Biochemist: What surface does the binder cover on this target, the DUF952 domain-containing protein from Hymenobacter?

Structural biologist: A patch of helix and loop, where nonpolar side chains lie among threonines and glycines. The structures and all effects on binding here are model predictions, not laboratory measurements.

Biochemist: The target's sequence is: MQFYYRITEVKTWLTAQHTGFFASPDLVVTGFIHASPRHQVLTTANLYFPNESELLALEIDPVLLREAGVELELIWRGERQETFAHIFGAIPISAIRRVLELRRNAAGEFSIQTEPSG

The starting design, a 73-residue minibinder, is: MTEEDEKIVENFIKMWKKGKNPSDAFQRFYREYIKPAPDESEDGSSRNRRRRRRRMRRIFARILQALLEELER

Computed backbone of the complex, before any changes:
């Protein structure tokens, strides 16, 4: 079983902990949330978050997501040569196994931190 | 926000208050009130995409604000 990762801002994650679920504007724009496989997390962060210095990657367990009644589909993206996930609904925090912290390094690229920073 | 947009937010909150799964609430409102905006494919312009994006962001922000207010009760 492969986990999928939703890259988000810290404030969005704090809101999700308050409401009990993660949601983003994609839900009302396209009807689903985009999520990346593990080895695409940094590439996705660098591509889509050029102006942010700190991000989170929410590690989503597809089994727990499905048990919560949220559908997930795997979609091949030829331009990325990779399979990504589309999640058709808000993600209950119970389906998020852990949170990875992403910070830019000296070269200006995101890297995954080994421990939560404060 | 238009009257139609405010009604969408109100309907979402009513659905949420009835204890429905939040994913079902978002999917239902997307299907019934948001998908697809009829005029966006006709134009195809970046202006229409920007306008649609701004509208969708406003609706989403209002939904979140209303949910947070309900949770404080």
């Amino acid at each position: 079983m492969q986990f999928y990762y939703r890259i988000t801002e810290v404030k969005t994650w704090l809101t999700a902990q308050h409401t009990g679920f993660f949601a983003s504007p994609d839900l009302v724009v396209t009807g689903f949330i985009h999520a990346s496989p593990r080895h695409q997390v940094l590439t996705t962060a660098n591509l889509y978050f050029p102006n942010e210095s700190e991000l989170l990657a929410l590690e989503i367990d597809p089994v727990l997501l499905r048990e919560a009644g949220v559908e997930l589909e795997l979609i091949w993206r030829g331009e990325r040569q990779e399979t990504f996930a589309h999640i058709f609904g808000a993600i209950p925090i119970s389906a998020i196994r852990r949170v990875l912290e992403l910070r830019r390094n000296a070269a200006g690229e995101f890297s995954i931190q080994t421990e939560p920073s404060g | 926000m238009t009257e139609e947009d405010e009604k969408i937010v109100e309907n979402f909150i009513k659905m949420w208050k009835k204890g429905k799964n939040p994913s079902d609430a978002f999917q239902r409102f997307y299907r019934e009130y948001i998908k697809p905006a009829p005029d966006e494919s006709e134009d195809g312009s970046s202006r229409n995409r920007r306008r649609r994006r701004r509208r969708m962001r406003r609706i989403f922000a209002r939904i979140l604000q209303a949910l947070l207010e309900e949770l404080e009760r």

Each round edits the incumbent, the best binder so far. What do Ile34Phe and Leu67Tyr do together?

Structural biologist: Ile34, in the binder's second helix, rests against target Val28, and Leu67, in its third, grazes target Phe21. The pair is predicted to weaken binding greatly, and no reliable placement emerges. The rings may be too bulky, though neither is tested alone here.

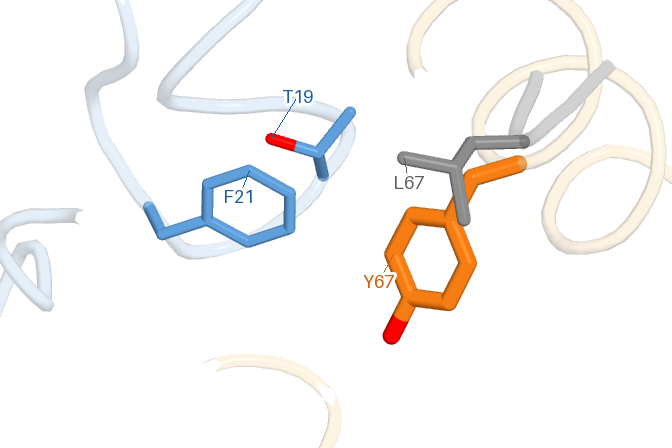
Leu67Tyr overlaid on the earlier pose near target Thr19 and Phe21, with the old side chain gray, the new orange and target residues blue. These views use one predicted model apiece and draw its polar contacts as dashes; the discussion ignores those that don't recur across predictions.

Biochemist: What about Phe26Leu with Met56Leu?

Structural biologist: Phe26, in the second helix, lies against target Phe21, Ala23, Leu27, Val28 and Ala90; Met56, in the third, meets target Val28. Computed binding goes down sharply, leaving the pose uncertain. Losing such a well-surrounded ring is a plausible cause, but Leu56 could contribute.

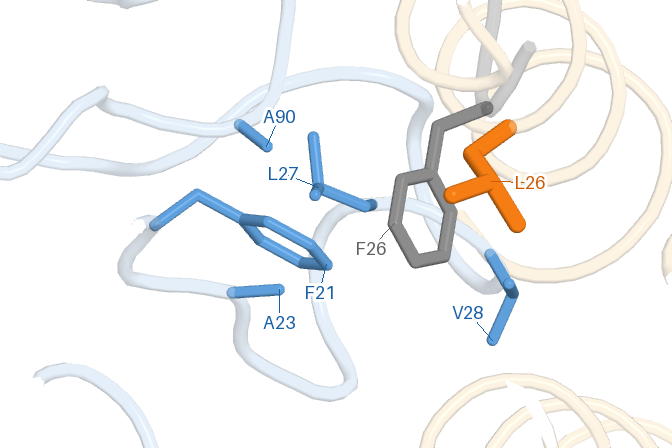
Phe26Leu overlaid on the earlier pose, with target Phe21, Ala23, Leu27, Val28 and Ala90.

Biochemist: And Phe26Val by itself?

Structural biologist: Replacing that same ring is expected to reduce affinity. The binder sits differently, with Val26 against target Thr19 and Phe21. Valine is probably too short to span the nonpolar patch that phenylalanine covers.

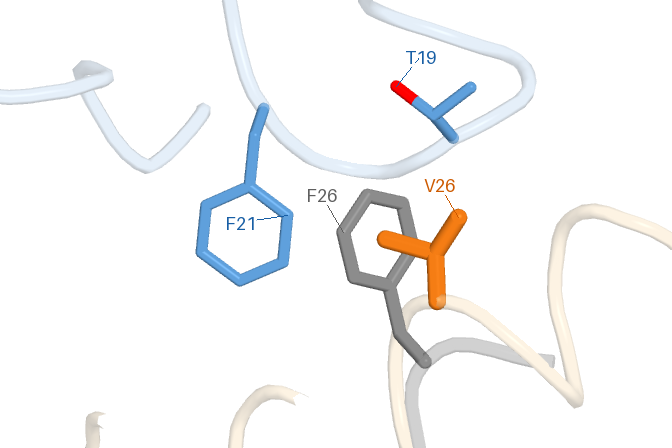
Phe26Val near target Thr19 and Phe21, with the old binder overlaid on the new pose.

Biochemist: How do Gln27Asn and Pro38Val fare?

Structural biologist: Both are in the second helix. Gln27 hydrogen-bonds to the backbone of target Gly31 and touches target Phe88, while Pro38 has no lasting contact. The pair is predicted to strengthen binding and becomes the incumbent.

The pose shifts. Asn27 lies against target Gly89 and Ala90, hydrogen-bonding to the Ala90 backbone as binder Ser23 gives up that bond. Val38 reaches target Val28 and Gly31, and binder Tyr30 now bonds to the Gly31 backbone. The shorter amide, the added nonpolar contact or both may explain the gain.

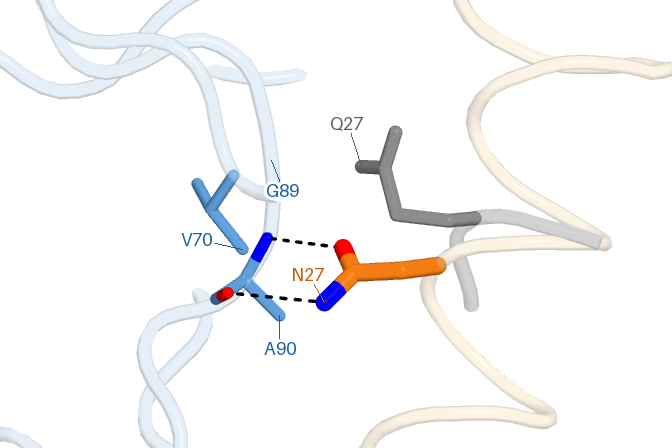
Gln27Asn near target Val70, Gly89 and Ala90, with the old binder overlaid on the new pose.

Biochemist: What does Tyr30Arg do?

Structural biologist: Besides its bond to target Gly31, this second-helix tyrosine leans on target Leu27, Phe88 and Gly89. Computed binding goes down. Arginine keeps the bond and Phe88 but loses Leu27 and Gly89, and binder Asn27 and Val38 each lose some packing. The hydrogen bond apparently cannot make up for the ring.

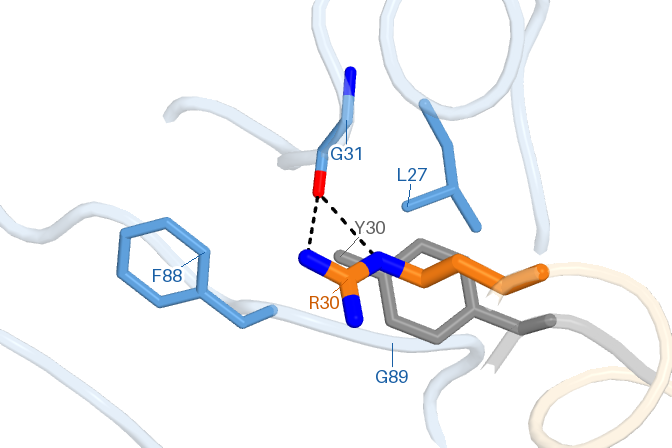
Tyr30Arg with target Leu27, Gly31, Phe88 and Gly89.

Biochemist: And Asn27Met with Leu71Ser?

Structural biologist: Asn27 holds the target's Gly89 and Ala90 loop, and Leu71, late in the third helix, touches target His18 and Thr19. The edits are expected to reduce affinity greatly, with no dependable pose. Methionine cannot replace the amide's hydrogen bond and serine offers little packing surface; either could matter.

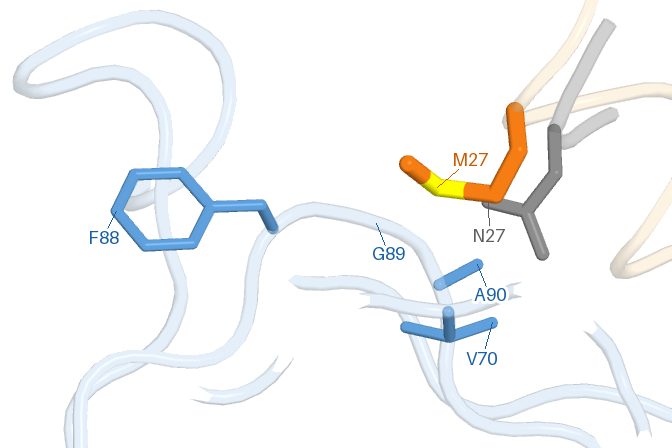
Asn27Met overlaid on the earlier pose, with target Val70, Phe88, Gly89 and Ala90.

Biochemist: What happens with Tyr30Phe and Arg53Gln?

Structural biologist: Tyr30 supplies both ring packing and the bond to target Gly31; Arg53, in the third helix, just brushes target Val28 and Val29. Computed binding stays about level, so the incumbent remains. Phe30 covers target Leu27, Gly31, Phe88 and Gly89, Gln53 meets target Val29, and binder Val38 gains target Thr30. The hydroxyl seems dispensable, unless the new contacts offset its loss.

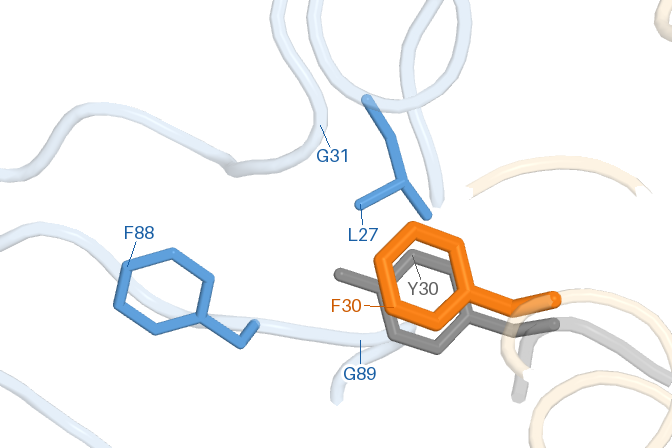
Tyr30Phe with target Leu27, Gly31, Phe88 and Gly89.

Biochemist: How about Pro22Asn with Met56Phe?

Structural biologist: Pro22, early in the second helix, skims target Thr19, Gly20 and Phe21, and Met56 now only grazes target Val28. The pair is predicted to weaken binding. Asn22 stays marginal and Phe56 finds no stable partner, while binder Tyr30 gains packing against target Gly31. These small changes leave the drop unexplained.

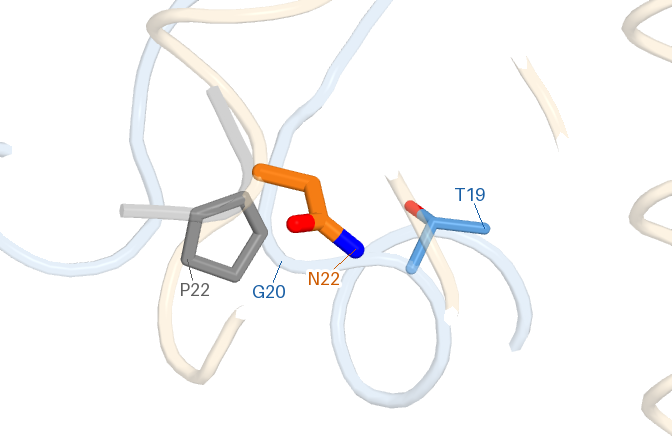
Pro22Asn with target Thr19 and Gly20.

Biochemist: And Tyr30Trp with Leu67Gln?

Structural biologist: Tyr30 lies among target Leu27, Gly31, Phe88 and Gly89, and Leu67 now rests on target Thr19 and Phe21. Computed binding goes down steeply. Trp30 touches Leu27 and Gly31 but loses Phe88, Gly89 and the hydrogen bond, and binder Val38 loses Gly31. Gln67 keeps leucine's partners. An oversized ring, a polar group beside Phe21, or both may be responsible.

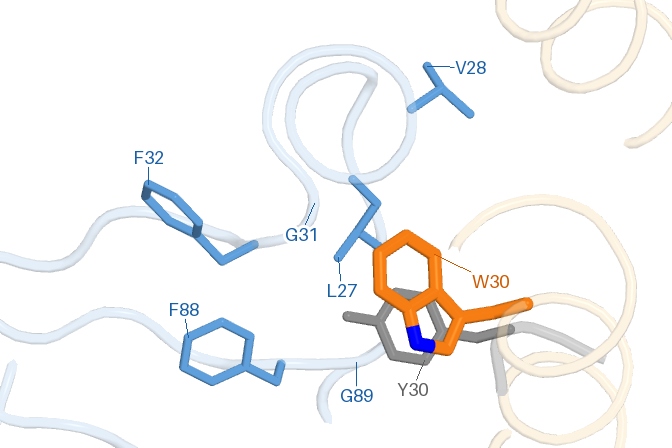
Tyr30Trp with target Leu27, Val28, Gly31, Phe32, Phe88 and Gly89.

Biochemist: What of Arg53Glu with Arg57Leu?

Structural biologist: Arg53 brushes target Val28 and Val29, and Arg57, a helical turn along, presses on Val28. The pair is predicted to weaken binding severely, and the binder has no convincing placement. One positive charge is reversed and another removed, but their effects cannot be separated here.

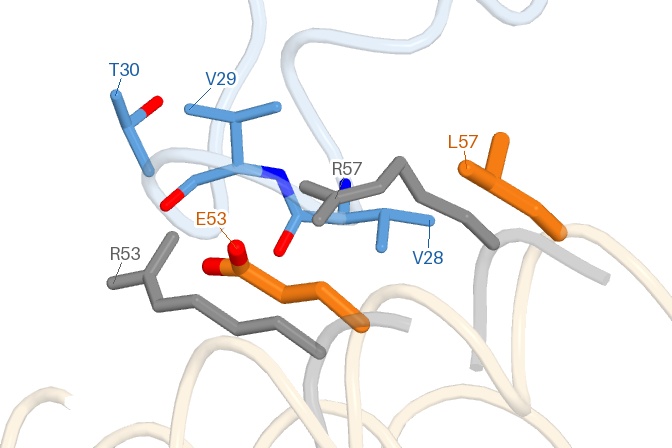
Arg57Leu and Arg53Glu overlaid on the earlier pose, with target Val28, Val29 and Thr30.

Biochemist: And Lys35Trp with Arg57Trp?

Structural biologist: Lys35, in the second helix, lightly touches target Phe88, while Arg57 meets target Val28. This is expected to reduce affinity greatly, again without a trustworthy pose. Rigid indole rings may not fit where flexible chains do.

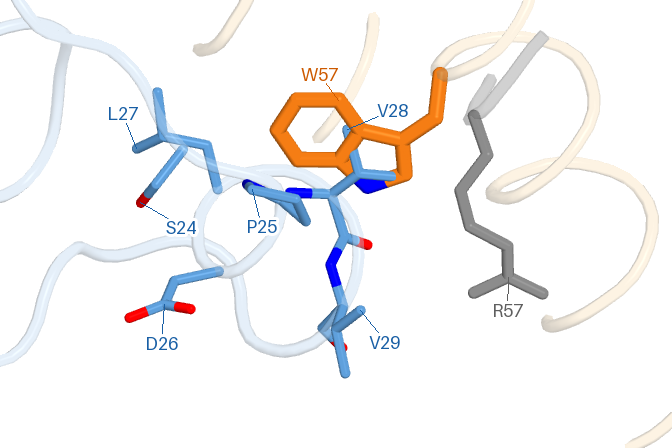
Arg57Trp overlaid on the earlier pose, with target Ser24, Pro25, Asp26, Leu27, Val28 and Val29.

Biochemist: What does Trp16Thr do?

Structural biologist: Trp16, in the first helix, touches target Phe21 in the starting design but now only skims target Thr19. The edit is expected to enhance affinity and is carried forward. Thr16 makes no persistent contact itself. Elsewhere, binder Pro22, Tyr30 and Leu68 gain packing on target Phe21, Gly31 and Thr19 respectively, while binder Leu71 loses target His18. Removing a bulky, little-used ring perhaps lets the other helices settle.

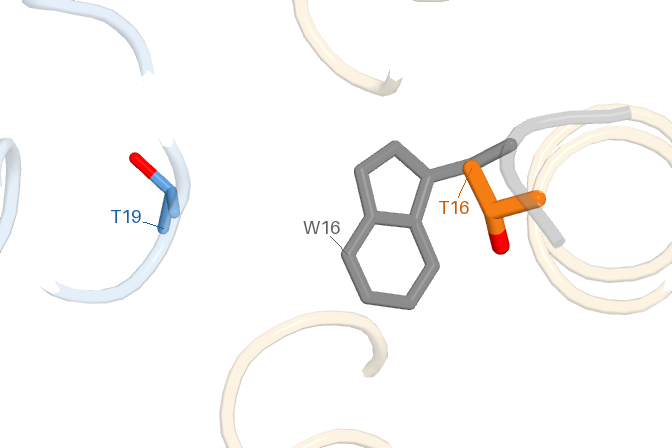
Trp16Thr with target Thr19.

Biochemist: And Met56Phe alone?

Structural biologist: In this incumbent Met56 rests on target Val28. Computed binding goes down. Phe56 touches the same valine, so the contacts offer no explanation, but this edit may also account for part of the earlier loss alongside Pro22Asn.

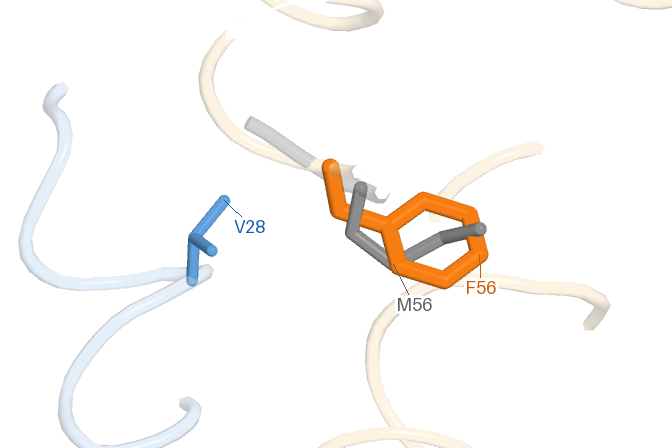
Met56Phe with target Val28.

Biochemist: How does Arg57Ala fare?

Structural biologist: Arg57 now makes only glancing contact with target Val28 and Val29. The edit is predicted to weaken binding greatly, and no credible pose remains. Such light contacts hardly explain that; alanine may lack the reach this position needs.

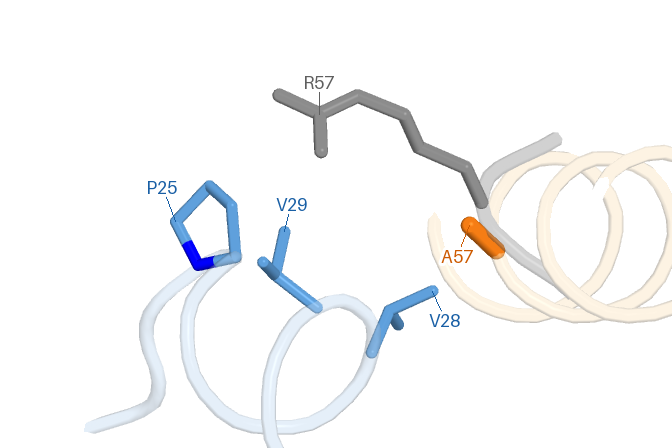
Arg57Ala overlaid on the earlier pose, with target Pro25, Val28 and Val29.

Biochemist: What about Lys35Arg with Arg57Leu?

Structural biologist: Lys35 lies against target Phe88, and Arg57 skims target Val28 and Val29. Computed binding goes up, making this the incumbent. Arg35 keeps Phe88, while Leu57 nestles against target Pro25, Val28 and Val29. Leucine plausibly suits that nonpolar patch, though Arg35 may share the credit. Leu57 also appears in the large predicted loss with Arg53Glu, which casts suspicion on the glutamate, although the designs differ elsewhere too.

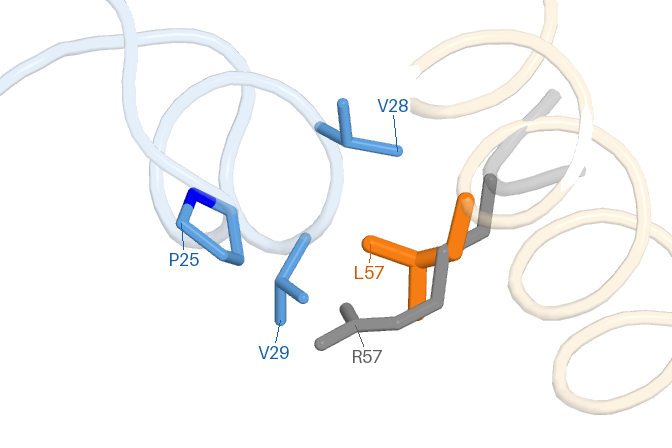
Arg57Leu with target Pro25, Val28 and Val29.

Biochemist: And Phe26Val with Arg53Gln?

Structural biologist: Phe26 covers target Phe21, Ala23, Leu27 and Ala90, and Arg53 now rests on target Val29. The pair is expected to reduce affinity sharply, leaving the placement unresolved. Valine is the likelier cause, since it lowers computed binding alone, whereas Gln53 is tolerated alongside Phe30.

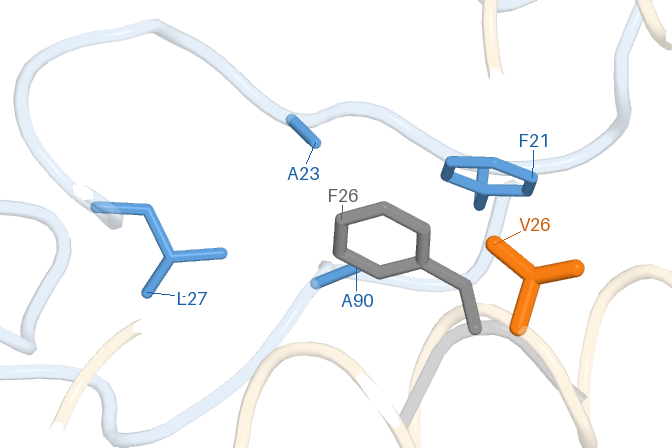
Phe26Val overlaid on the earlier pose, with target Phe21, Ala23, Leu27 and Ala90.

Biochemist: What do Tyr30Lys and Leu67Val do?

Structural biologist: Tyr30 touches target Leu27, Gly31, Phe88 and Gly89 and bonds to the Gly31 backbone; Leu67 meets target Thr19 and Phe21. Computed binding goes down a long way, with no settled pose. Lysine lacks the flat ring and valine has less reach, so packing may suffer at both sites.

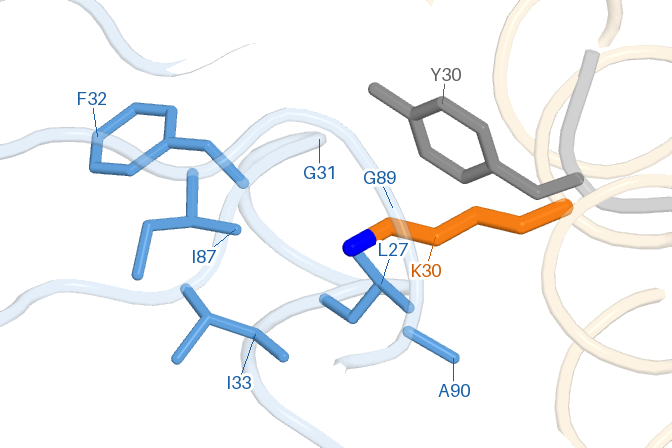
Tyr30Lys overlaid on the earlier pose, with target Leu27, Gly31, Phe32, Ile33, Ile87, Gly89 and Ala90.

Biochemist: And Leu67Phe?

Structural biologist: Leu67 again starts against target Thr19 and Phe21. The edit is predicted to weaken binding greatly. The binder adopts another pose, in which Phe67 touches Thr19 but not Phe21. This site seems to need leucine's shape as well as its nonpolar character.

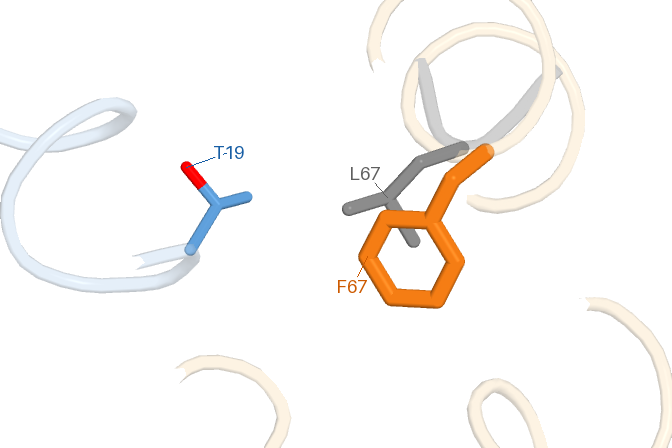
Leu67Phe near target Thr19, with the old binder overlaid on the new pose.

Biochemist: Which design is best overall?

Structural biologist: The one carrying Trp16Thr, Gln27Asn, Lys35Arg, Pro38Val and Arg57Leu. Its predicted binding is far stronger than the starting design's, and its interface is modelled with confidence.

Its sequence is: MTEEDEKIVENFIKMTKKGKNPSDAFNRFYREYIRPAVDESEDGSSRNRRRRRRRMLRIFARILQALLEELER

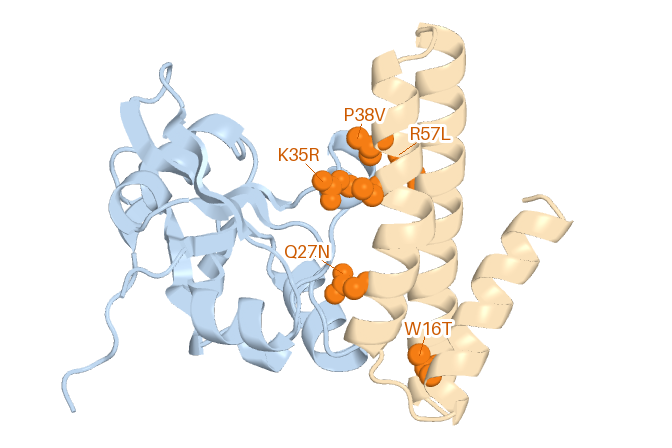
The final complex, with the target pale blue, the binder pale orange and side chains that differ from the start as orange spheres.

Biochemist: So what does this target want from a binder?

Structural biologist: The predictions favor close nonpolar packing from the second and third helices, with hydrogen bonds to the target's backbone. On the second helix, they favor Phe26 across target Phe21, Ala23, Leu27 and Ala90, and tyrosine or perhaps phenylalanine at 30, between target Leu27, Gly31, Phe88 and Gly89. Binder Asn27 bonds to the backbone of target Ala90, Val38 meets target Thr30 and Gly31, and Arg35 lies on target Phe88, though each of those three arrives in a paired edit.

On the third helix, they favor leucine at 57, against target Pro25, Val28 and Val29, and at 67, against target Thr19 and Phe21. Binder Phe60, never edited, covers target Ala23, Ser24, Pro25 and Val28. Binder position 16 does better with threonine than tryptophan.

The clearest things to avoid in the binder are valine at 26, arginine at 30, alanine at 57, and phenylalanine at 56 or 67. Glutamate at 53 and tryptophan at 30, 35 or 57 are suspect too, on the weaker evidence of paired edits.